# Antibody recognition of PurS

The target was phosphoribosylformylglycinamidine synthase subunit PurS, from the Terrabacteria group.

Target sequence: MRWLAEVHVRLRPGIADPEGQTIAGGLRSLGFDSVGEVRAGKLLRLSFEAADREAAEGAVSSMCRQLLANPVMETADWELRADEEPPDEEEA

Starting antibody Fv (heavy chain H:, light chain L:, each numbered sequentially; target residues carry no prefix): VH: EVQLVESGGGVVQPGRSLRLSCAASGFTFIDYLMHWVRQAPGKGPEWVAVIRGFGGFIHSADSVKGRFTISRDNSFNTLYLQMNSLGPEDTAVYYCARDVPPRPGPTDILAMDFWGQGTLVTVSS VL: QSVLTQPPSVSGAPGQRVTISCTGSSSNIGLGEAVHWYQQLPGRAPKLLIFDNNKRPSGVPDRFSGSKSGTSASLAITGLQTEDEAYYYCQSFDASLIELVFGGGTKVTVL

Computed backbone of the complex, before any changes:
Amino acid sequence: MRWLAEVHVRLRPGIADPEGQTIAGGLRSLGFDSVGEVRAGKLLRLSFEAADREAAEGAVSSMCRQLLANPVMETADWELRADEEPPDEEEA
Amino acid sequence: EVQLVESGGGVVQPGRSLRLSCAASGFTFIDYLMHWVRQAPGKGPEWVAVIRGFGGFIHSADSVKGRFTISRDNSFNTLYLQMNSLGPEDTAVYYCARDVPPRPGPTDILAMDFWGQGTLVTVSS
Amino acid sequence: QSVLTQPPSVSGAPGQRVTISCTGSSSNIGLGEAVHWYQQLPGRAPKLLIFDNNKRPSGVPDRFSGSKSGTSASLAITGLQTEDEAYYYCQSFDASLIELVFGGGTKVTVL
């Protein structure tokens, strides 16, 4: 069965984010004066095969731990759904 | 049964290098973050470095950055610490430690659930 | 010196309750970072006693408990026993240093 994961990789709370700070400063310079903190991150979309939802959750958790997220500086959280074939568009 | 056995400690002169090894057994080594932690005589532990099981990620304390290199050989279940430019401040018992088991969730725990018995490094003239 | 501050020593009679404080800051415990506790018997390596604030590993007696509030954490030992005489260290993560950080340790003496 194929699964689709959306993985949100973000900096841990309190880790400095120069990209976010630069973006916030730029927005304020453009006149968006009420902009507070901006935090930059990554969205990773990936598909893979796993037997069931429990196996799929284990797999994406392992991918985050082994590669997708920095174990010290980042967090990863994800949404997972089965990547089923679209309903048959042709009725018999 | 989990075992972690450090080796390679000894007495060295300032400015010299030393390589520590840690033999791991009783668990699937590649699945775990592994740490080096040191403890100077009469002091609390000081975290030194961490390496991910896939081997691509490492991170070290500022006090050793540029001088110490953590590495691992997953084929031989062995963790290493290459220590260069040693000074008296590096004198300590060096422990190999395993992070807690991987869990579902957004972050690693960063706690050490098994420690070896340590190997003593003494830097003196 | 240590990023996390612990009292140098505490003492109690057998059967009593003792507590050990671990005081951090807004860059570690105050950000919500978990606190872990280690017991170190003389001449031995540290052993994980409490992790993730209040969880006990298998084999750790329930007379050991942990808690966290604000920028501080606490380890409690109830029913104090002679074998509890050891050094105890707290540990967390510091976001400013981007390092795991330990307390300086607390010696528990059983009277």

All structures were computer models, and all effects on binding were predicted from their interfaces rather than measured.

## Step 1: H:P102W, H:D108Q and L:F93M

The combination of H:P102W, H:D108Q and L:F93M was predicted to be deleterious, and the parent sequence was kept. In CDR-H3, H:Trp102 extended the proline's contact with Arg65 to Cys64 and Ala76, while H:Gln108 formed hydrogen bonds with Arg12 and the Pro71 backbone. In CDR-L3, however, H:Gln108's gains were accompanied by a loss: L:Met93 reached only Val72, where phenylalanine had also covered Arg12 and Ile15. That may have outweighed the additions, but no edit was tested alone.

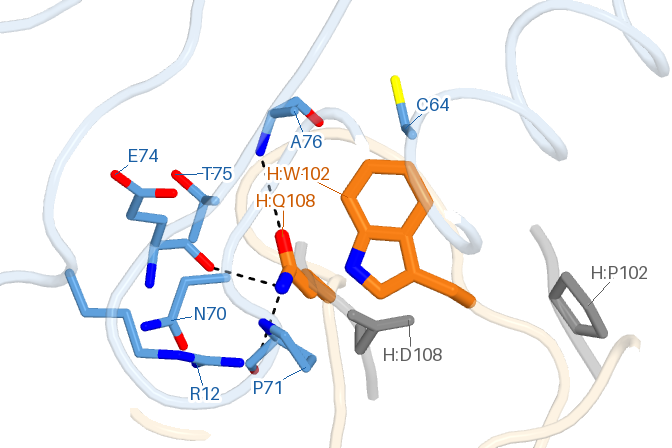
H:P102W and H:D108Q near Arg12, Cys64, Pro71 and Ala76, with the old binder laid onto the new pose (old side chains gray, new orange, target residues blue). Each close-up shows one of several predicted models, with close polar atoms joined by dashes; the text follows the consensus of the predictions, so the two can differ.

## Step 2: H:I58A

H:I58A, in CDR-H2, was predicted to be neutral and was not adopted. Neither residue made lasting contact with the target, which suggested that isoleucine's bulk was dispensable here.

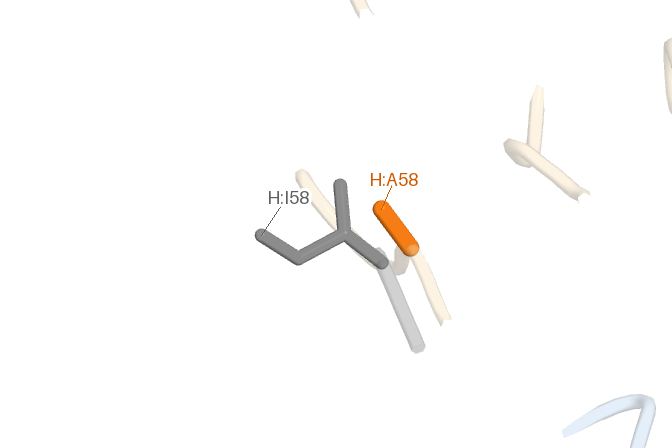
H:I58A, with no target residue close enough to be drawn.

## Step 3: H:L33V, H:P106N and H:L110I

Together, H:L33V, H:P106N and H:L110I were computed to be favorable and entered the parent sequence. H:Val33 in CDR-H1 preserved the contact with Pro71. In CDR-H3, H:Asn106 lay against Asp77, replacing the proline's backbone hydrogen bond to Ala76, and H:Ile110 settled against Arg12, which leucine had only grazed.

H:Thr107 left Thr75, but CDR-H1 engaged the target helix: H:Ile30 met Gln66, and H:Asp31 hydrogen-bonded to Ser62 and Arg65. The benefit could not be divided among the edits.

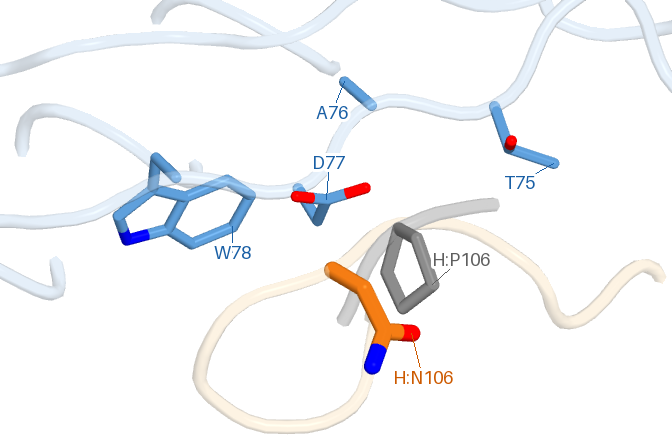
H:P106N beside Thr75, Ala76, Asp77 and Trp78.

## Step 4: H:F54G

The CDR-H2 edit H:F54G was expected neither to help nor to hurt, so phenylalanine stayed. Glycine gave up the packing against Gln66 but retained the backbone hydrogen bond to it. The main chain apparently mattered more than the ring.

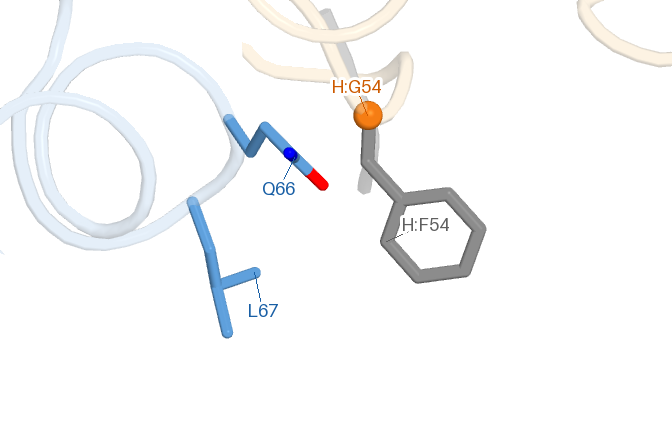
H:F54G beside Gln66 and Leu67.

## Step 5: H:G105V

A deleterious effect was predicted for H:G105V, and it was discarded. H:Gly105 had formed a backbone hydrogen bond with Trp78 in the target strand, whereas valine found no stable contact. Hydrogen bonds from H:Thr107 to Ala76, H:Arg52 to Ala69 and H:Gly53 to Arg65 also disappeared. Glycine permits backbone angles that a β-branched residue resists, so valine probably disturbed the fit of CDR-H3.

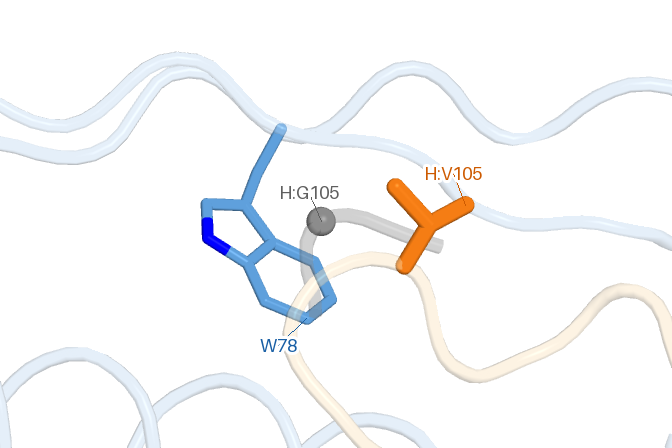
H:G105V beside Trp78.

## Step 6: H:N106S

H:N106S was predicted to be neutral, leaving the parent sequence unchanged. Asparagine had rested on Asp77, while the shorter serine only brushed Ala76, Asp77 and Trp78. The asparagine's packing therefore seemed to contribute little.

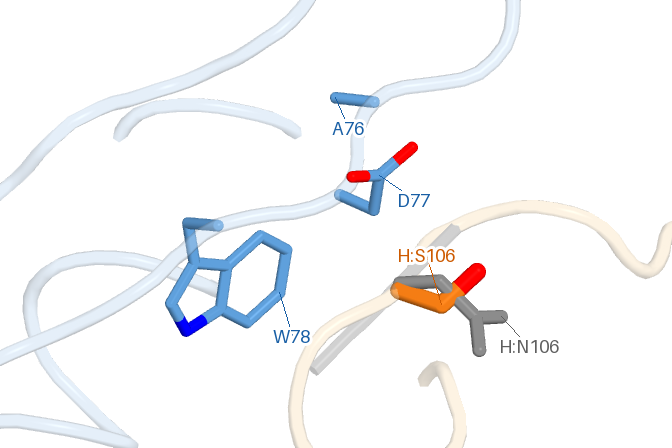
H:N106S near Ala76, Asp77 and Trp78.

## Step 7: H:T107Y

H:T107Y was expected to help and was carried forward. Threonine had touched Trp78 and hydrogen-bonded to the Ala76 backbone through both its side chain and its main chain. Tyrosine kept the main-chain bond and packed against Cys64, Arg65, Ala69, Ala76 and Trp78. Its broad ring plausibly filled a space between helix and strand that threonine could not span.

Nearby, H:Pro104 and H:Gly105 reached Glu57, while H:Asn106 left Asp77.

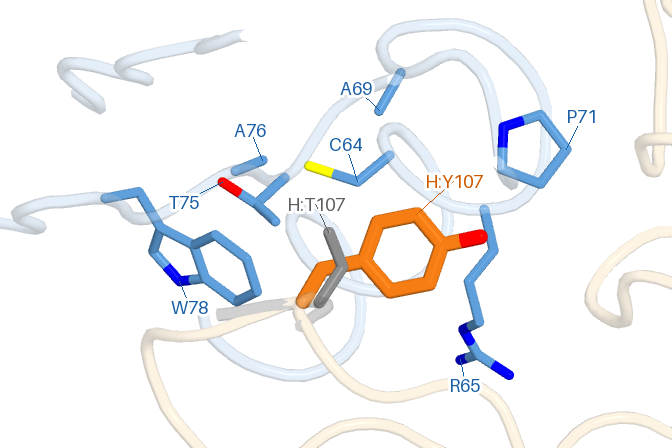
H:T107Y among Cys64, Arg65, Ala69, Ala76 and Trp78.

## Step 8: H:I109T

The predicted effect of H:I109T was neutral, and it was set aside. Both side chains lay at the fringe of Arg12, so a change in polarity here seemed unimportant. H:Pro104 lost its contact with Glu57 at no evident cost.

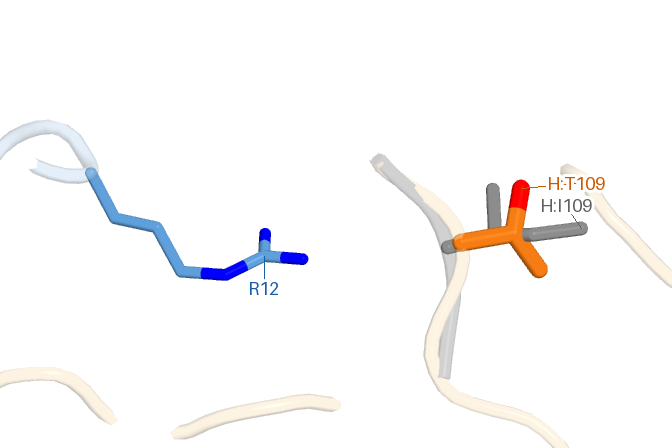
H:I109T near Arg12.

## Step 9: H:I30Y, H:F54Y and H:I109T

Combining H:I30Y, H:F54Y and H:I109T was also predicted to be neutral, and the parent sequence stood. H:Tyr30 packed against Gln66 as isoleucine had, H:Tyr54 added Leu67 to the existing Gln66 contacts, and H:Thr109 remained peripheral. H:Asp31 gained a salt bridge to Arg65 and H:Arg52 a hydrogen bond to the Gln66 backbone, while H:Pro104 left Glu57. A richer set of contacts did not translate into better predicted binding.

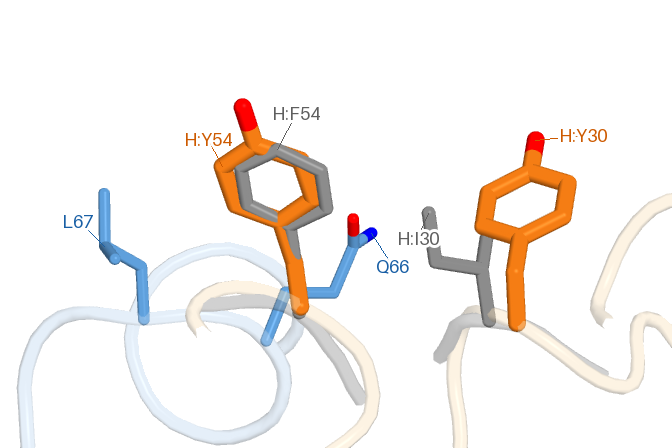
H:F54Y and H:I30Y beside Gln66 and Leu67.

## Step 10: L:F93W

L:F93W was computed to be unfavorable and was rejected. Tryptophan retained phenylalanine's contacts with Arg12, Ile15 and Val72 and added a hydrogen bond to the Val72 backbone, although H:Pro104 again left Glu57. These contacts did not explain the result. The larger indole may have fitted less comfortably between the target loops.

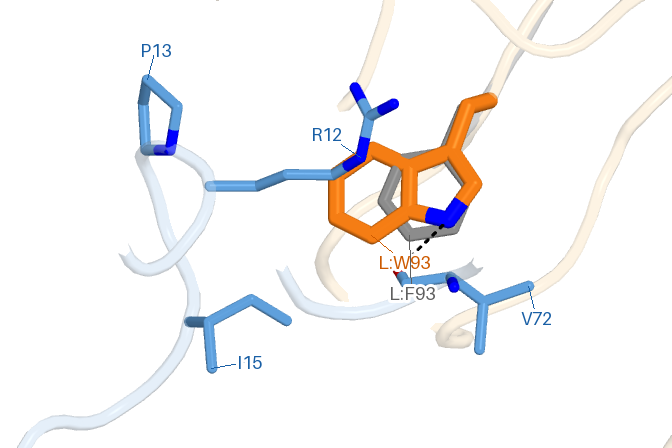
L:F93W among Arg12, Pro13, Ile15 and Val72.

## Step 11: H:V33L

Restoring the original leucine through H:V33L was expected to hurt, so valine remained. Both residues touched Pro71, but their neighbors shifted. H:Ile30 lost its packing on Gln66, H:Phe54 lost its backbone bond to that residue, and H:Arg52 moved a hydrogen bond from Leu67 to Gln66. H:Tyr107 picked up Pro71.

The shorter valine probably let CDR-H1 and CDR-H2 sit better against the helix, suggesting that it had contributed to the gain in step 3.

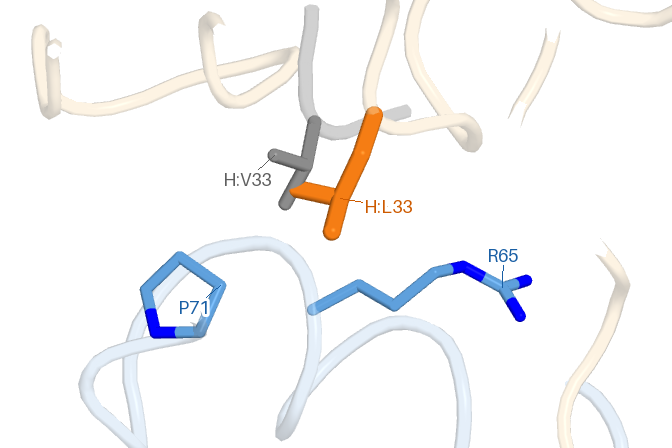
H:V33L near Arg65 and Pro71.

## Step 12: H:I30Y, H:V100I and L:K55E

The set H:I30Y, H:V100I and L:K55E was predicted to be beneficial and became part of the parent sequence. H:Tyr30 maintained the Gln66 contact. Neither H:100 in CDR-H3 nor L:55 in CDR-L2 engaged the target steadily, before or after. Elsewhere, H:Asp31 gained packing on Ser62 and a salt bridge to Arg65, H:Arg52 leaned on Arg65, and H:Pro104 left Glu57.

Both the tyrosine and the salt bridge had appeared in the neutral step 9. Indirect effects on loop shape or charge were possible, but no single edit could be credited.

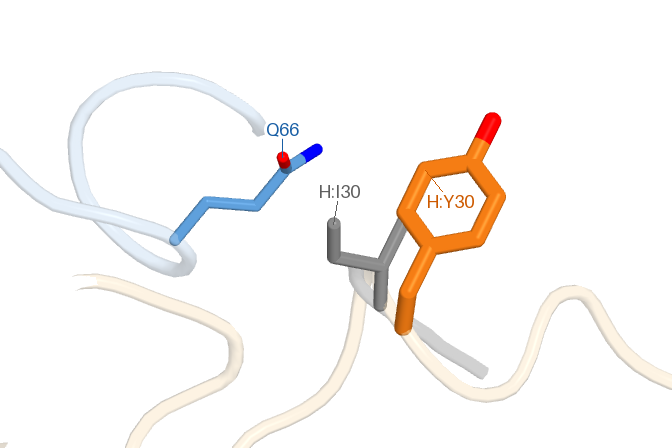
H:I30Y beside Gln66.

## Step 13: H:R103T

H:R103T was predicted to be strongly deleterious and was dropped. Arginine and threonine alike only skimmed Trp78, although H:Arg52 lost contact with Arg65 and L:Leu31 with Pro13. The local contacts could not account for so large an effect. The arginine may have supported the CDR-H3 conformation or supplied useful charge near an acidic target surface.

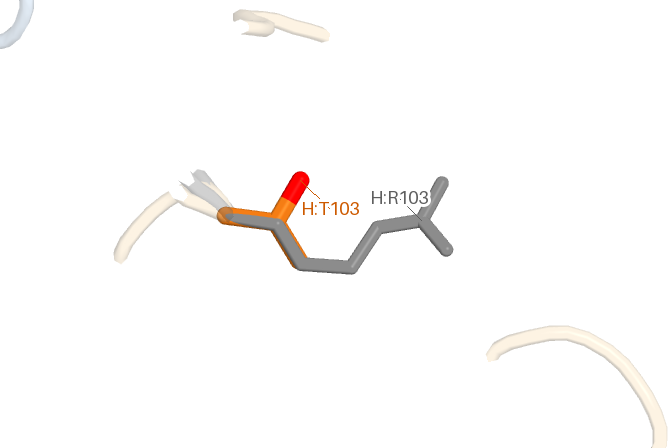
H:R103T, with no target residue close enough to be drawn.

## Step 14: H:Y107L, L:L31F and L:E33Q

Made together, H:Y107L, L:L31F and L:E33Q were computed to be highly unfavorable, and none was kept. The variant could not be placed reliably on the target, so its contacts were uncertain. The edits removed the ring between helix and strand, enlarged a CDR-L1 residue previously seen against Pro13, and neutralized the glutamate that had formed a salt bridge with Arg12. Any of these could have contributed.

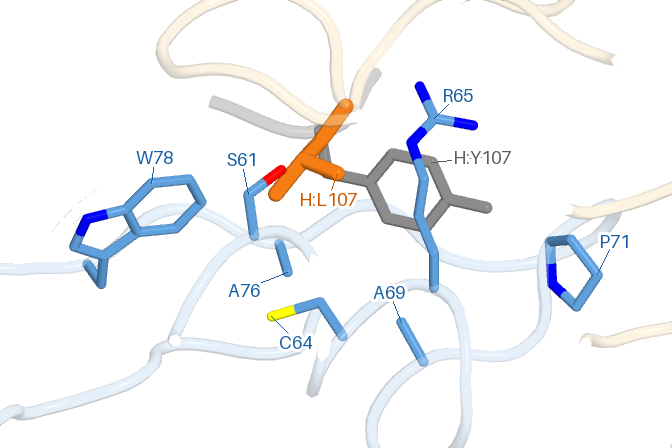
H:Y107L near Cys64, Arg65, Ala69, Ala76 and Trp78.

## Step 15: H:I110M

H:I110M was expected to hurt considerably, and isoleucine was retained. Methionine kept the Arg12 contact and reached Val72, but H:Tyr107 lost its packing on Ala76 and L:Ile98 its packing on Ile15. The longer, more flexible side chain may have unsettled both CDR-H3 and CDR-L3, though the size of the penalty was not obvious from the contacts.

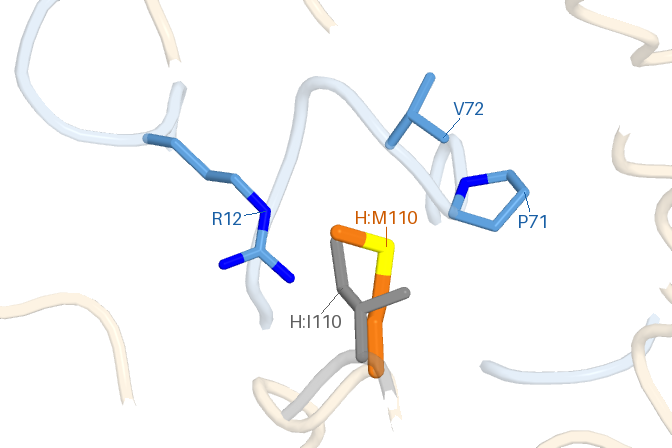
H:I110M near Arg12, Pro71 and Val72.

## Step 16: H:I58T

A favorable effect was computed for H:I58T, which was adopted. Like isoleucine, threonine had no persistent target contact, but the surrounding packing changed. H:Val50 met Pro71 and Val72, and H:Val33 reached Arg65. Meanwhile, H:Phe57 and H:His59 left Val72, and H:Arg52 left Arg65.

Because alanine had been neutral here in an earlier parent sequence, reduced size alone seemed an unlikely explanation. Threonine's combination of branching and polarity may have adjusted CDR-H2.

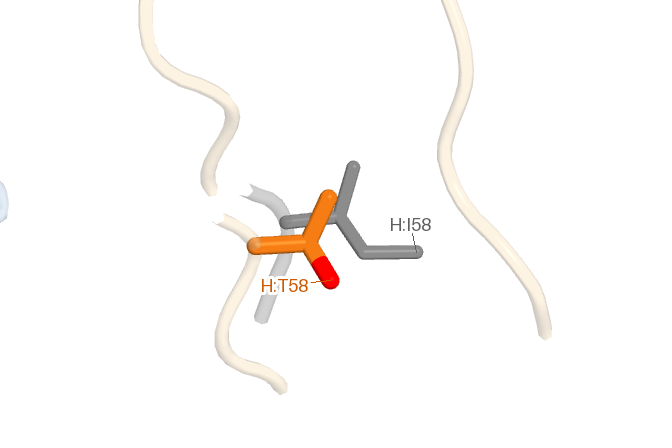
H:I58T, with no target residue close enough to be drawn.

## The final design

The best design overall came from step 16. It carried H:I30Y, H:L33V, H:I58T, H:V100I, H:P106N, H:T107Y, H:L110I and L:K55E. Its interface was modelled with confidence, and its predicted binding was far better than that of the starting antibody.

Final sequence: VH: EVQLVESGGGVVQPGRSLRLSCAASGFTFYDYVMHWVRQAPGKGPEWVAVIRGFGGFTHSADSVKGRFTISRDNSFNTLYLQMNSLGPEDTAVYYCARDIPPRPGNYDIIAMDFWGQGTLVTVSS VL: QSVLTQPPSVSGAPGQRVTISCTGSSSNIGLGEAVHWYQQLPGRAPKLLIFDNNERPSGVPDRFSGSKSGTSASLAITGLQTEDEAYYYCQSFDASLIELVFGGGTKVTVL

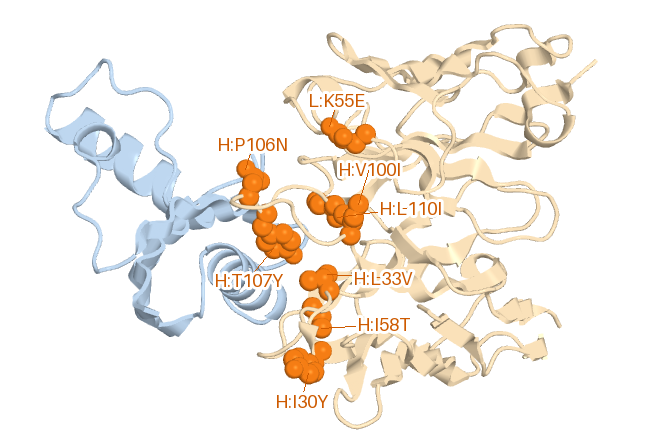
The final complex, with the target pale blue, the binder pale orange and side chains that differ from the start as orange spheres.

## What the target wanted from a binder

Along the target's helix and strand, the predictions favored a large aromatic residue at H:107 and glycine at H:105, whose backbones bonded to Ala76 and Trp78, respectively. Compact valine was preferred at H:33, against Arg65 and Pro71. In the final model, acidic H:Asp31 paired with Arg65, and H:Arg52 hydrogen-bonded to Leu67, Ala69 and Asn70, although neither position was varied.

At the loops bearing Arg12, Ile15 and Val72, the predictions favored closely fitted hydrophobic residues: phenylalanine at L:93 and isoleucine at H:110. L:Glu33 supplied a countercharge to Arg12, but its contribution was never isolated. Arginine at H:103 and threonine at H:58 were preferred despite having little or no direct contact, while H:54, H:106 and H:109 tolerated the replacements tried.

The predictions argued against valine at H:105, leucine at H:33, tryptophan at L:93, methionine at H:110 and threonine at H:103. Extra contacts by an edited residue were an unreliable guide, particularly when neighboring loops lost their own.